# Designing a minibinder against an acidic face of a HicB-like antitoxin

A surface crowded with carboxylates poses a chemical problem: those groups are well solvated, and a binder that covers them must compensate for the water it displaces. The target here, a HicB-like antitoxin domain-containing protein from Paenibacillus, presented a helix that mixed acidic and hydrophobic side chains, beside a short strand and loop. All structures and binding effects described here were computed, not measured.

Target sequence: MSKDIEYYMNLPYTIEITKRNDGDGIYYFARVEELSGCHTDAPTIAEVIAELEEIQRDYLEIKLESGAEIIEPNEDLPSGQIPLRMPKTMHKQLLNAAKKEGVSANQFAVVHLAQALGIPGNTVGEKLKL

Starting 69-residue minibinder: MTIREAVEEFYRRGGAEIRPPLFRIRVSPERRITVVALPPSPSDRAASRWFPLGASVEEIAAFIEEVLA

Backbone model:
């Protein structure tokens, strides 16, 4: 069977739920991260999830019917581990630099790699889950 | 069918779902009017919004026109 609405609805899209508290009290904002504009809000988590599912279906059906490209979630992520080789003197320098900053050598390397890749440094720990 | 005509048809059908090419209007299980509109370009300007039951044709159409503009 070709990619139909049920194919897309069963893909592991990322659901982001944010609790908000503003002048209207506590409510929940939910969105599908990969699908721009696919969002809603509701007073409870259960309600916002149910509403988001309906909106996601509408969103995807419009795209399918129009033949537009549908962004799929990226499940094929590598392990996050690589065998890194370096000169022994560089390794010593890495260990010393990490100690001076009060972090592990791995944390030191990851933060600087994130900067080189243009990844926001404030979220590196959360996304990497080391 | 124009955006206004689609919204009028939604009400004329007693709130039955309307499926024009670039937007959807329906009554959700939570008894709100939900609208999803996607511009024809593959942009990040797609938007969804809900309205209370009884929202005016003009208000709903204006939202869709703004998103699809």

In each round, a script applied mutations to the parent, meaning the best design up to that point.

## The central strands and the loop beside the helix

In round 1, the predicted effect of p.Ser28Gln/p.Val36Ile/p.Ser48Pro was far weaker binding. The variant could not be placed reliably. In the parent, binder Ser28 hydrogen-bonded to target Glu51, Val36 nestled among target Ile55, Asp58, Tyr59 and Ile62, and Ser48 paired backbones with target Gly37. Proline lacks an amide hydrogen and distorts strands, making it a plausible but unproven culprit.

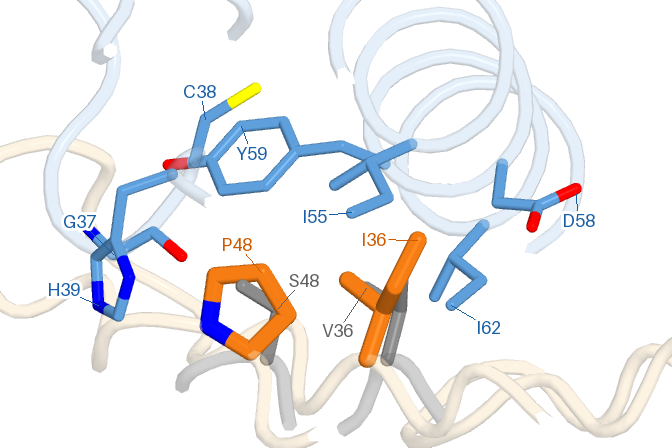
Mutations p.Ser48Pro/p.Val36Ile on the parent's pose near target Gly37, His39 and Ile55, with old side chains gray, new ones orange and target residues blue. Each close-up shows one of several predicted models, with close polar atoms joined by dashes; the text counts only contacts that most of the models share.

Round 2's p.Pro29Asp/p.Ser41Asp/p.Pro52Glu was predicted to leave affinity about unchanged, and the parent stayed. Binder Pro29 had rested against target Glu54, and aspartate brought a like charge there at little apparent net cost. Binder positions 41 and 52 made no persistent contact before or after.

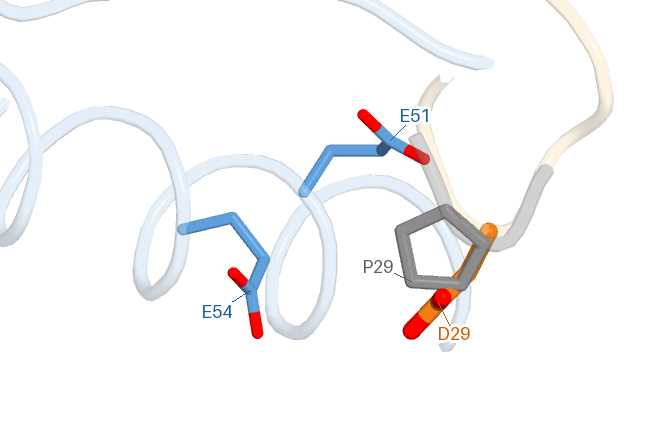
Mutation p.Pro29Asp beside target Glu51 and Glu54.

Round 3 examined p.Glu30Leu/p.Arg45His. Predicted binding was greatly enhanced, and both were carried forward. Binder Glu30 had pressed its negative charge against target Glu47 and Glu51. Leucine kept the packing and added a backbone hydrogen bond to target Glu51, so relief of repulsion probably helped. Binder His45 only grazed target Ser36, where arginine had made no lasting contact.

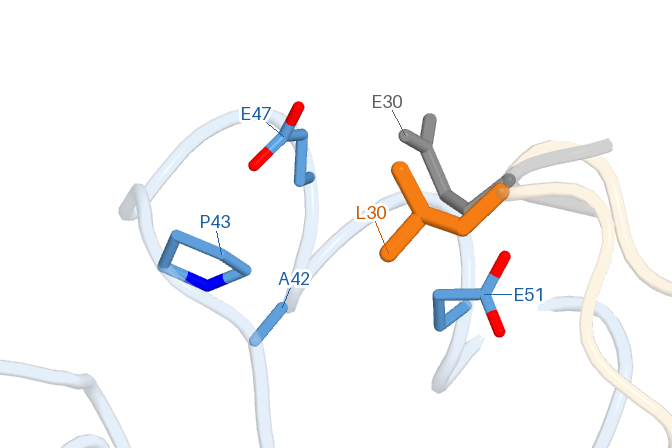
Mutation p.Glu30Leu near target Glu47 and Glu51, with the old binder laid onto the new pose.

## The flanks of the site

For p.Arg19Asp/p.Phe23Ile/p.Trp50Asn in round 4, the computed verdict was a large loss. No dependable complex emerged. Binder Arg19 had formed salt bridges with target Glu61 and Glu65, Phe23 had brushed target Ile62, and Trp50 had leaned on and hydrogen-bonded to target Asp41. Reversing a charge and removing a large ring may have loosened both flanks together.

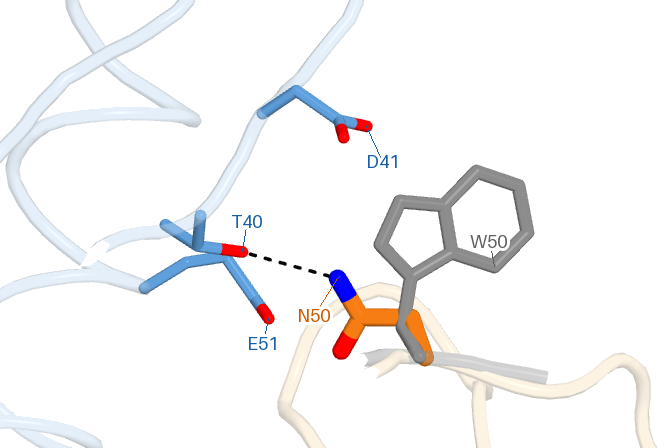
Mutation p.Trp50Asn near target Thr40, Asp41 and Glu51.

Modelled binding after round 5's p.Pro29Asp/p.Leu30Glu/p.Ser41Asp was far worse than the parent's. Binder Glu30 lost leucine's contacts, Asp29 sat near the like charge of target Glu54, and position 41 remained unengaged. Both aspartates had been tolerated in round 2, which pointed toward the restored glutamate.

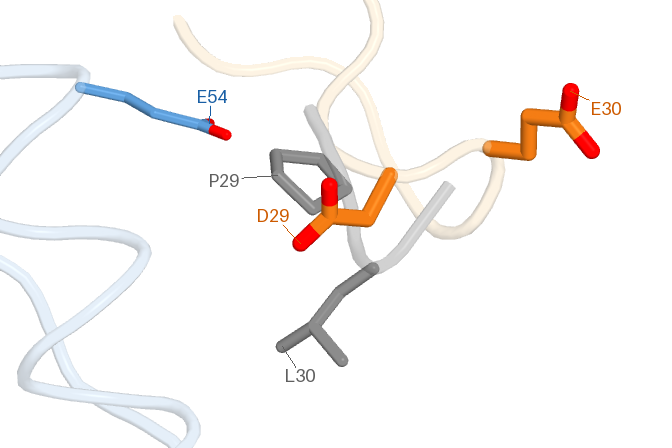
Mutations p.Leu30Glu/p.Pro29Asp near target Glu54, with the old binder laid onto the new pose.

In round 6, the predicted effect of p.Leu30Glu/p.Ala46Gly was sharply reduced engagement. Binder Glu30 lay against target Glu47 and near target Glu51, without leucine's backbone hydrogen bond. Binder Gly46 traded alanine's packing against target Tyr59 for faint contact with target Ser36 and Gly37. This second loss with glutamate supported the case for repulsion.

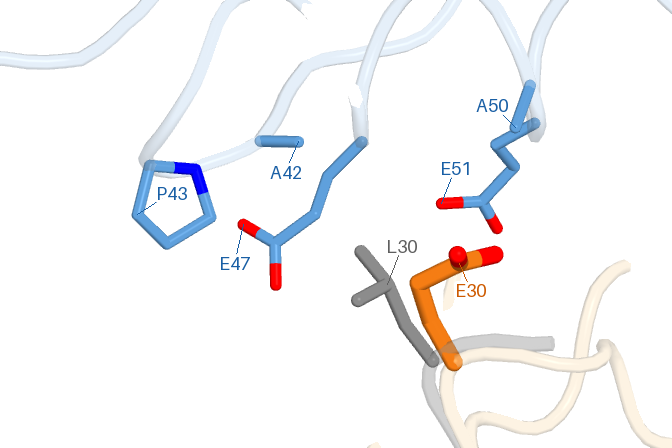
Mutation p.Leu30Glu among target Glu47, Ala50 and Glu51.

## The sheet and the hydrophobic patch

Round 7's p.Arg24Glu/p.Ala47Asp/p.Ser48Gln was predicted to reduce affinity greatly. Its placement was uncertain. Binder Arg24 had lain across target Asp58 and Ile62 and paired with target Glu65, so glutamate probably met repulsion. Binder Ala47 and Ser48 had adjoined target Gly37, where larger replacements may have disturbed backbone pairing.

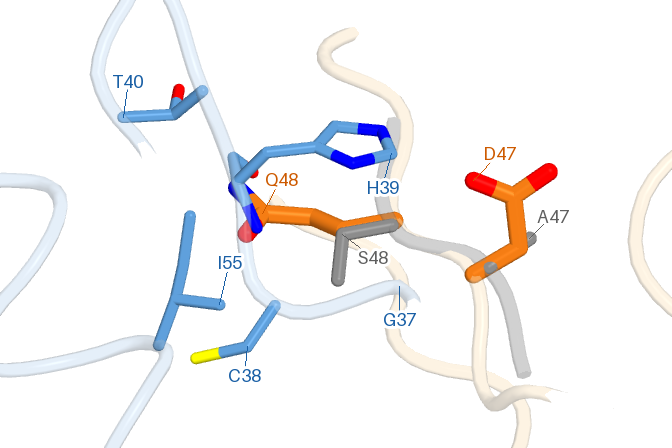
Mutations p.Ser48Gln/p.Ala47Asp on the parent's pose near target Gly37, Cys38 and His39.

Round 8 examined p.Arg19Glu/p.Leu22Pro/p.Val36Asn. Predicted binding fell steeply, leaving no trustworthy pose. The binder lost Arg19's positive charge, and a polar amide replaced the valine that had covered target Ile55, Tyr59 and Ile62. Proline might also have strained the binder loop where Leu22 had skimmed target Ile62.

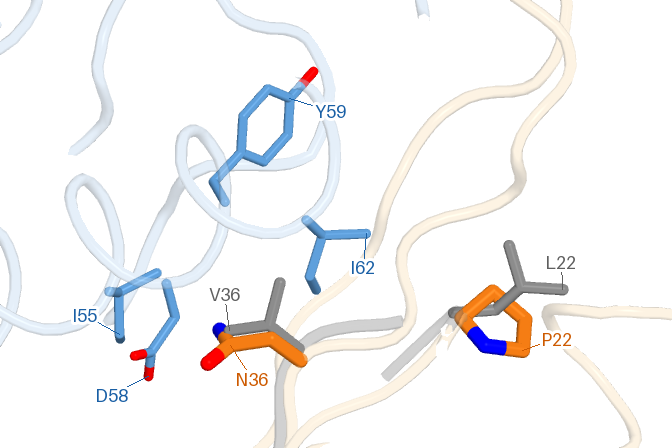
Mutations p.Val36Asn/p.Leu22Pro on the parent's pose near target Ile55, Tyr59 and Ile62.

For p.Glu17Asp/p.Leu30Ile/p.Leu38Lys in round 9, the computed verdict was a heavy loss. Binder Ile30 kept leucine's contacts, and Asp17 no longer approached target Asp58. Binder Leu38 had packed against target Tyr59, Ile62 and Lys63, whereas lysine left the tyrosine and reached target Ala68. A charge on this hydrophobic patch seemed the likeliest cost.

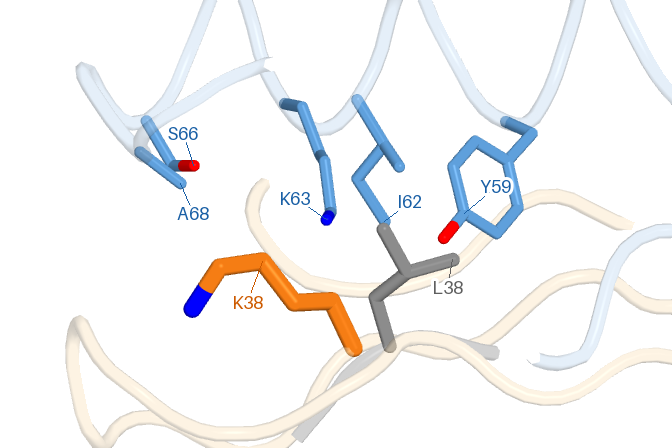
Mutation p.Leu38Lys near target Tyr59, Ile62, Lys63 and Ala68.

Modelled binding after round 10's p.Leu38Met/p.Ala46Gly/p.Ala47Met was better than the parent's, and all three were kept. Binder Met38 preserved leucine's packing, Gly46 offered a backbone hydrogen bond to target Tyr59 in place of alanine's packing, and Met47 settled against target Gly37, which alanine had scarcely reached. Closer fit may explain the gain, though no mutation was tested alone.

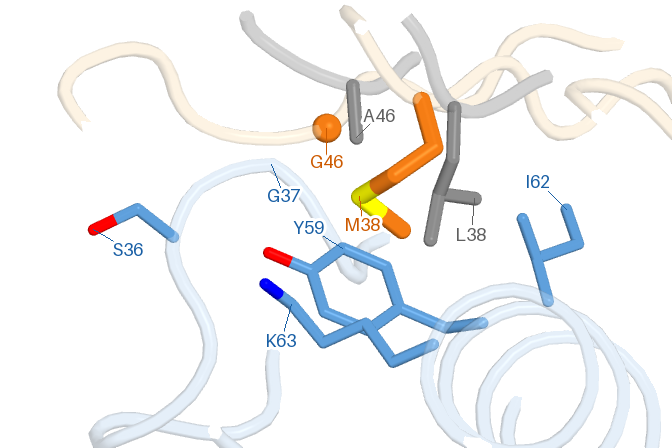
Mutations p.Leu38Met/p.Ala46Gly near target Gly37, Tyr59, Ile62 and Lys63.

In round 11, the predicted effect of p.Leu22Val/p.Met38Glu/p.Met47Gln was much weaker binding. Binder Glu38 retained methionine's neighbors and gained a salt bridge with target Lys63, while Gln47 swapped packing against target Gly37 for a hydrogen bond to target His39. Binder position 22 stayed marginal. The new polar bonds perhaps failed to repay the cost of stripping water from these side chains.

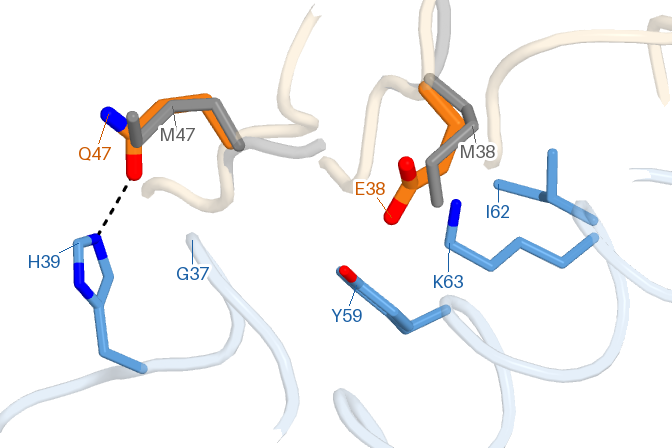
Mutations p.Met38Glu/p.Met47Gln near target His39, Tyr59 and Lys63.

## Along the acidic helix

Round 12's p.Arg24Tyr/p.Leu30Val was predicted to lower affinity severely. No bound arrangement could be assigned with confidence. Tyrosine could not reproduce binder Arg24's salt bridge with target Glu65, and valine offered less reach than leucine toward target Glu47 and Glu51. Either might have mattered.

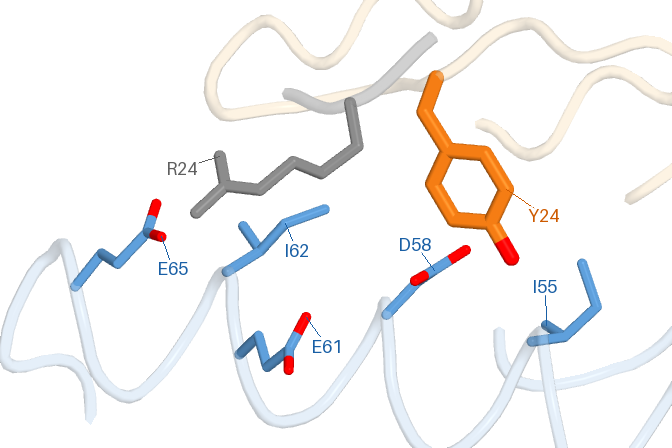
Mutation p.Arg24Tyr near target Asp58, Ile62 and Glu65.

Round 13 examined p.Arg19Gln/p.Met38Gln. Predicted binding was greatly diminished. Binder Gln19 lost the salt bridges to target Glu61 and Glu65, although Arg24 picked up bridges to target Asp58 and Glu61. Binder Gln38 kept methionine's packing and hydrogen-bonded to the backbone of target Tyr59, but again put a polar group on a greasy patch.

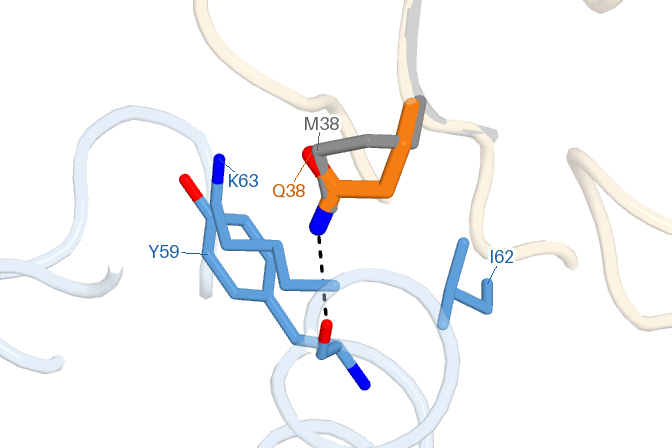
Mutation p.Met38Gln beside target Tyr59, Ile62 and Lys63.

For p.Arg26Lys/p.Met38Arg in round 14, the computed verdict was a large loss, with no convincing pose. Lysine kept the charge with which binder Arg26 had paired with target Asp58, but changed its geometry. Binder Arg38 was the more drastic change, probably bringing positive charge onto the hydrophobic patch beside target Lys63.

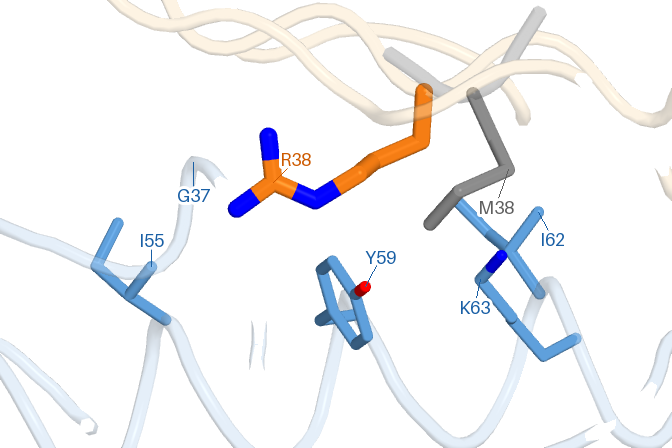
Mutation p.Met38Arg near target Tyr59, Ile62 and Lys63.

## The loops at the rim

Modelled binding after round 15's p.Arg19Gln/p.Pro21His/p.Ser43Arg was worse than the parent's. Binder Gln19 gave up arginine's salt bridges and merely grazed target Glu65, while positions 21 and 43 lost faint contacts. Round 13 shared p.Arg19Gln and fell further, suggesting that binder Gln38 had carried its own cost.

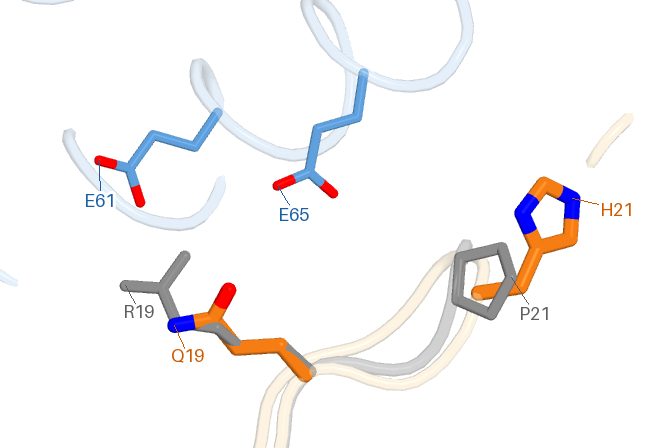
Mutations p.Arg19Gln/p.Pro21His near target Glu61 and Glu65.

In round 16, p.Leu30Ile/p.Asp44Glu left predicted engagement comparable to that of the parent, which was retained. Binder Ile30 reproduced leucine's contacts with target Glu47 and Glu51, and position 44 lost only a light touch on target Lys127. Isoleucine thus looked tolerable, and an unlikely cause of round 9's loss.

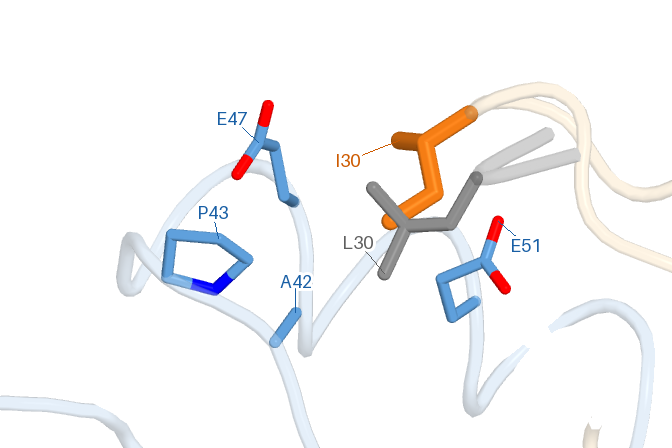
Mutation p.Leu30Ile beside target Glu47 and Glu51.

Round 17's p.Glu17Tyr/p.Arg19Lys/p.Pro29Ser was predicted to enhance affinity, and the variant became the parent. Binder Tyr17 replaced a like-charge encounter with target Asp58 by packing and a hydrogen bond. Binder Ser29 hydrogen-bonded to target Glu54 through backbone and side chain, where proline had only packed. These gains, with new packing by binder Ser28 and Thr34, apparently outweighed the loss of Arg19's salt bridges and Leu30's backbone hydrogen bond.

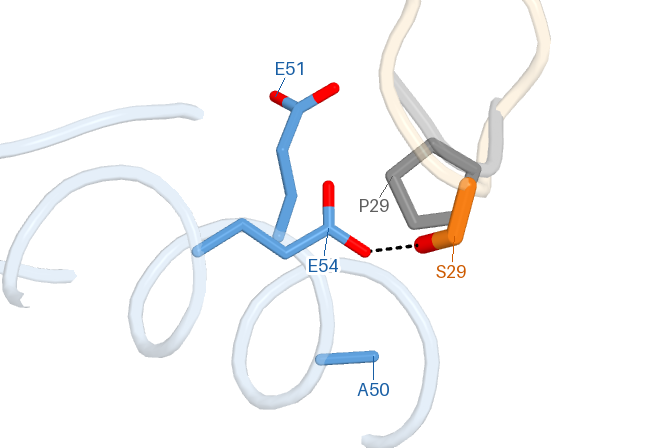
Mutation p.Pro29Ser near target Ala50, Glu51 and Glu54.

Round 18 examined p.Lys19Glu/p.Leu22Tyr/p.Leu30Tyr. Predicted binding dropped sharply. Binder Glu19 put a like charge near target Glu61, which lysine had lightly touched. Binder Tyr30 kept contact with target Glu47 but lost target Glu51, and position 22 still only skimmed target Ile62. Repulsion and a poorly fitting ring were both plausible causes.

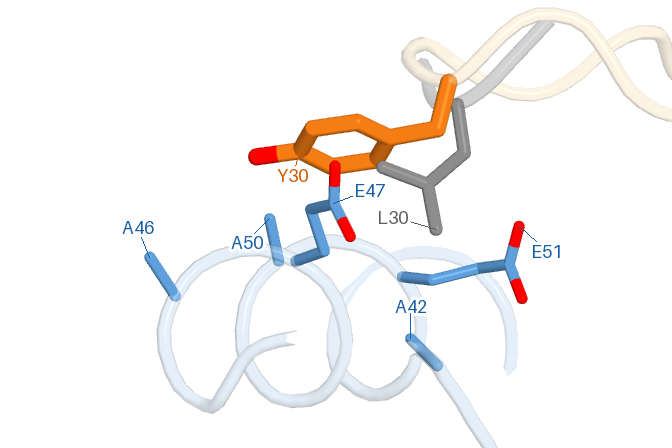
Mutation p.Leu30Tyr near target Glu47, Ala50 and Glu51.

## The whole interface

The best design came from round 17 and combined the mutations of rounds 3, 10 and 17. It was predicted to bind far better than the start, with a confidently modelled interface.

Final sequence: MTIREAVEEFYRRGGAYIKPPLFRIRVSSLRRITVVAMPPSPSDHGMSRWFPLGASVEEIAAFIEEVLA

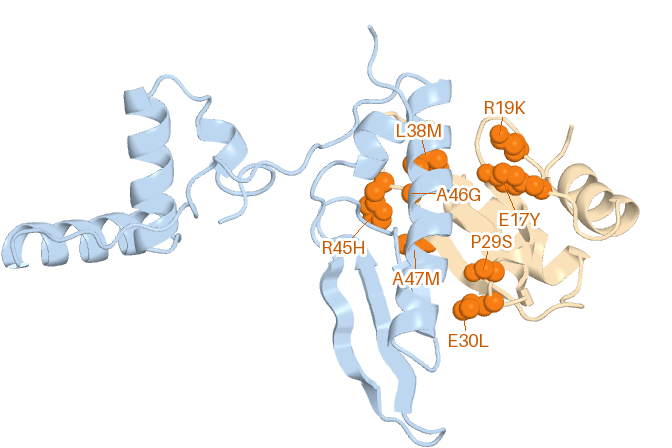
The final complex, with the target pale blue, the binder pale orange and side chains that differ from the start as orange spheres.

The predictions favored a hydrophobic center, with binder Val36 and methionine or leucine at position 38 covering target Tyr59 and Ile62. Alongside it, binder Gly46 bonded to target Tyr59, Met47 and Ser48 fitted against target Gly37, and Trp50 bonded to target Asp41.

The target's carboxylates were best met by positive charges, hydrogen-bond donors or aliphatic packing. Binder Arg24, Arg26 and Arg32 supplied salt bridges, Tyr17, Ser28 and Ser29 supplied hydroxyls, and leucine or isoleucine suited position 30. Binder position 19 accommodated arginine or lysine.

The predictions disfavored acids at binder positions 19, 24 and 30, polar or charged side chains at 36 and 38, and proline or glutamine at 48, though each lesson was inferred from mutations made in combination. On the hydrophobic patch, they favored keeping a nonpolar side chain even when a polar one offered an extra bond.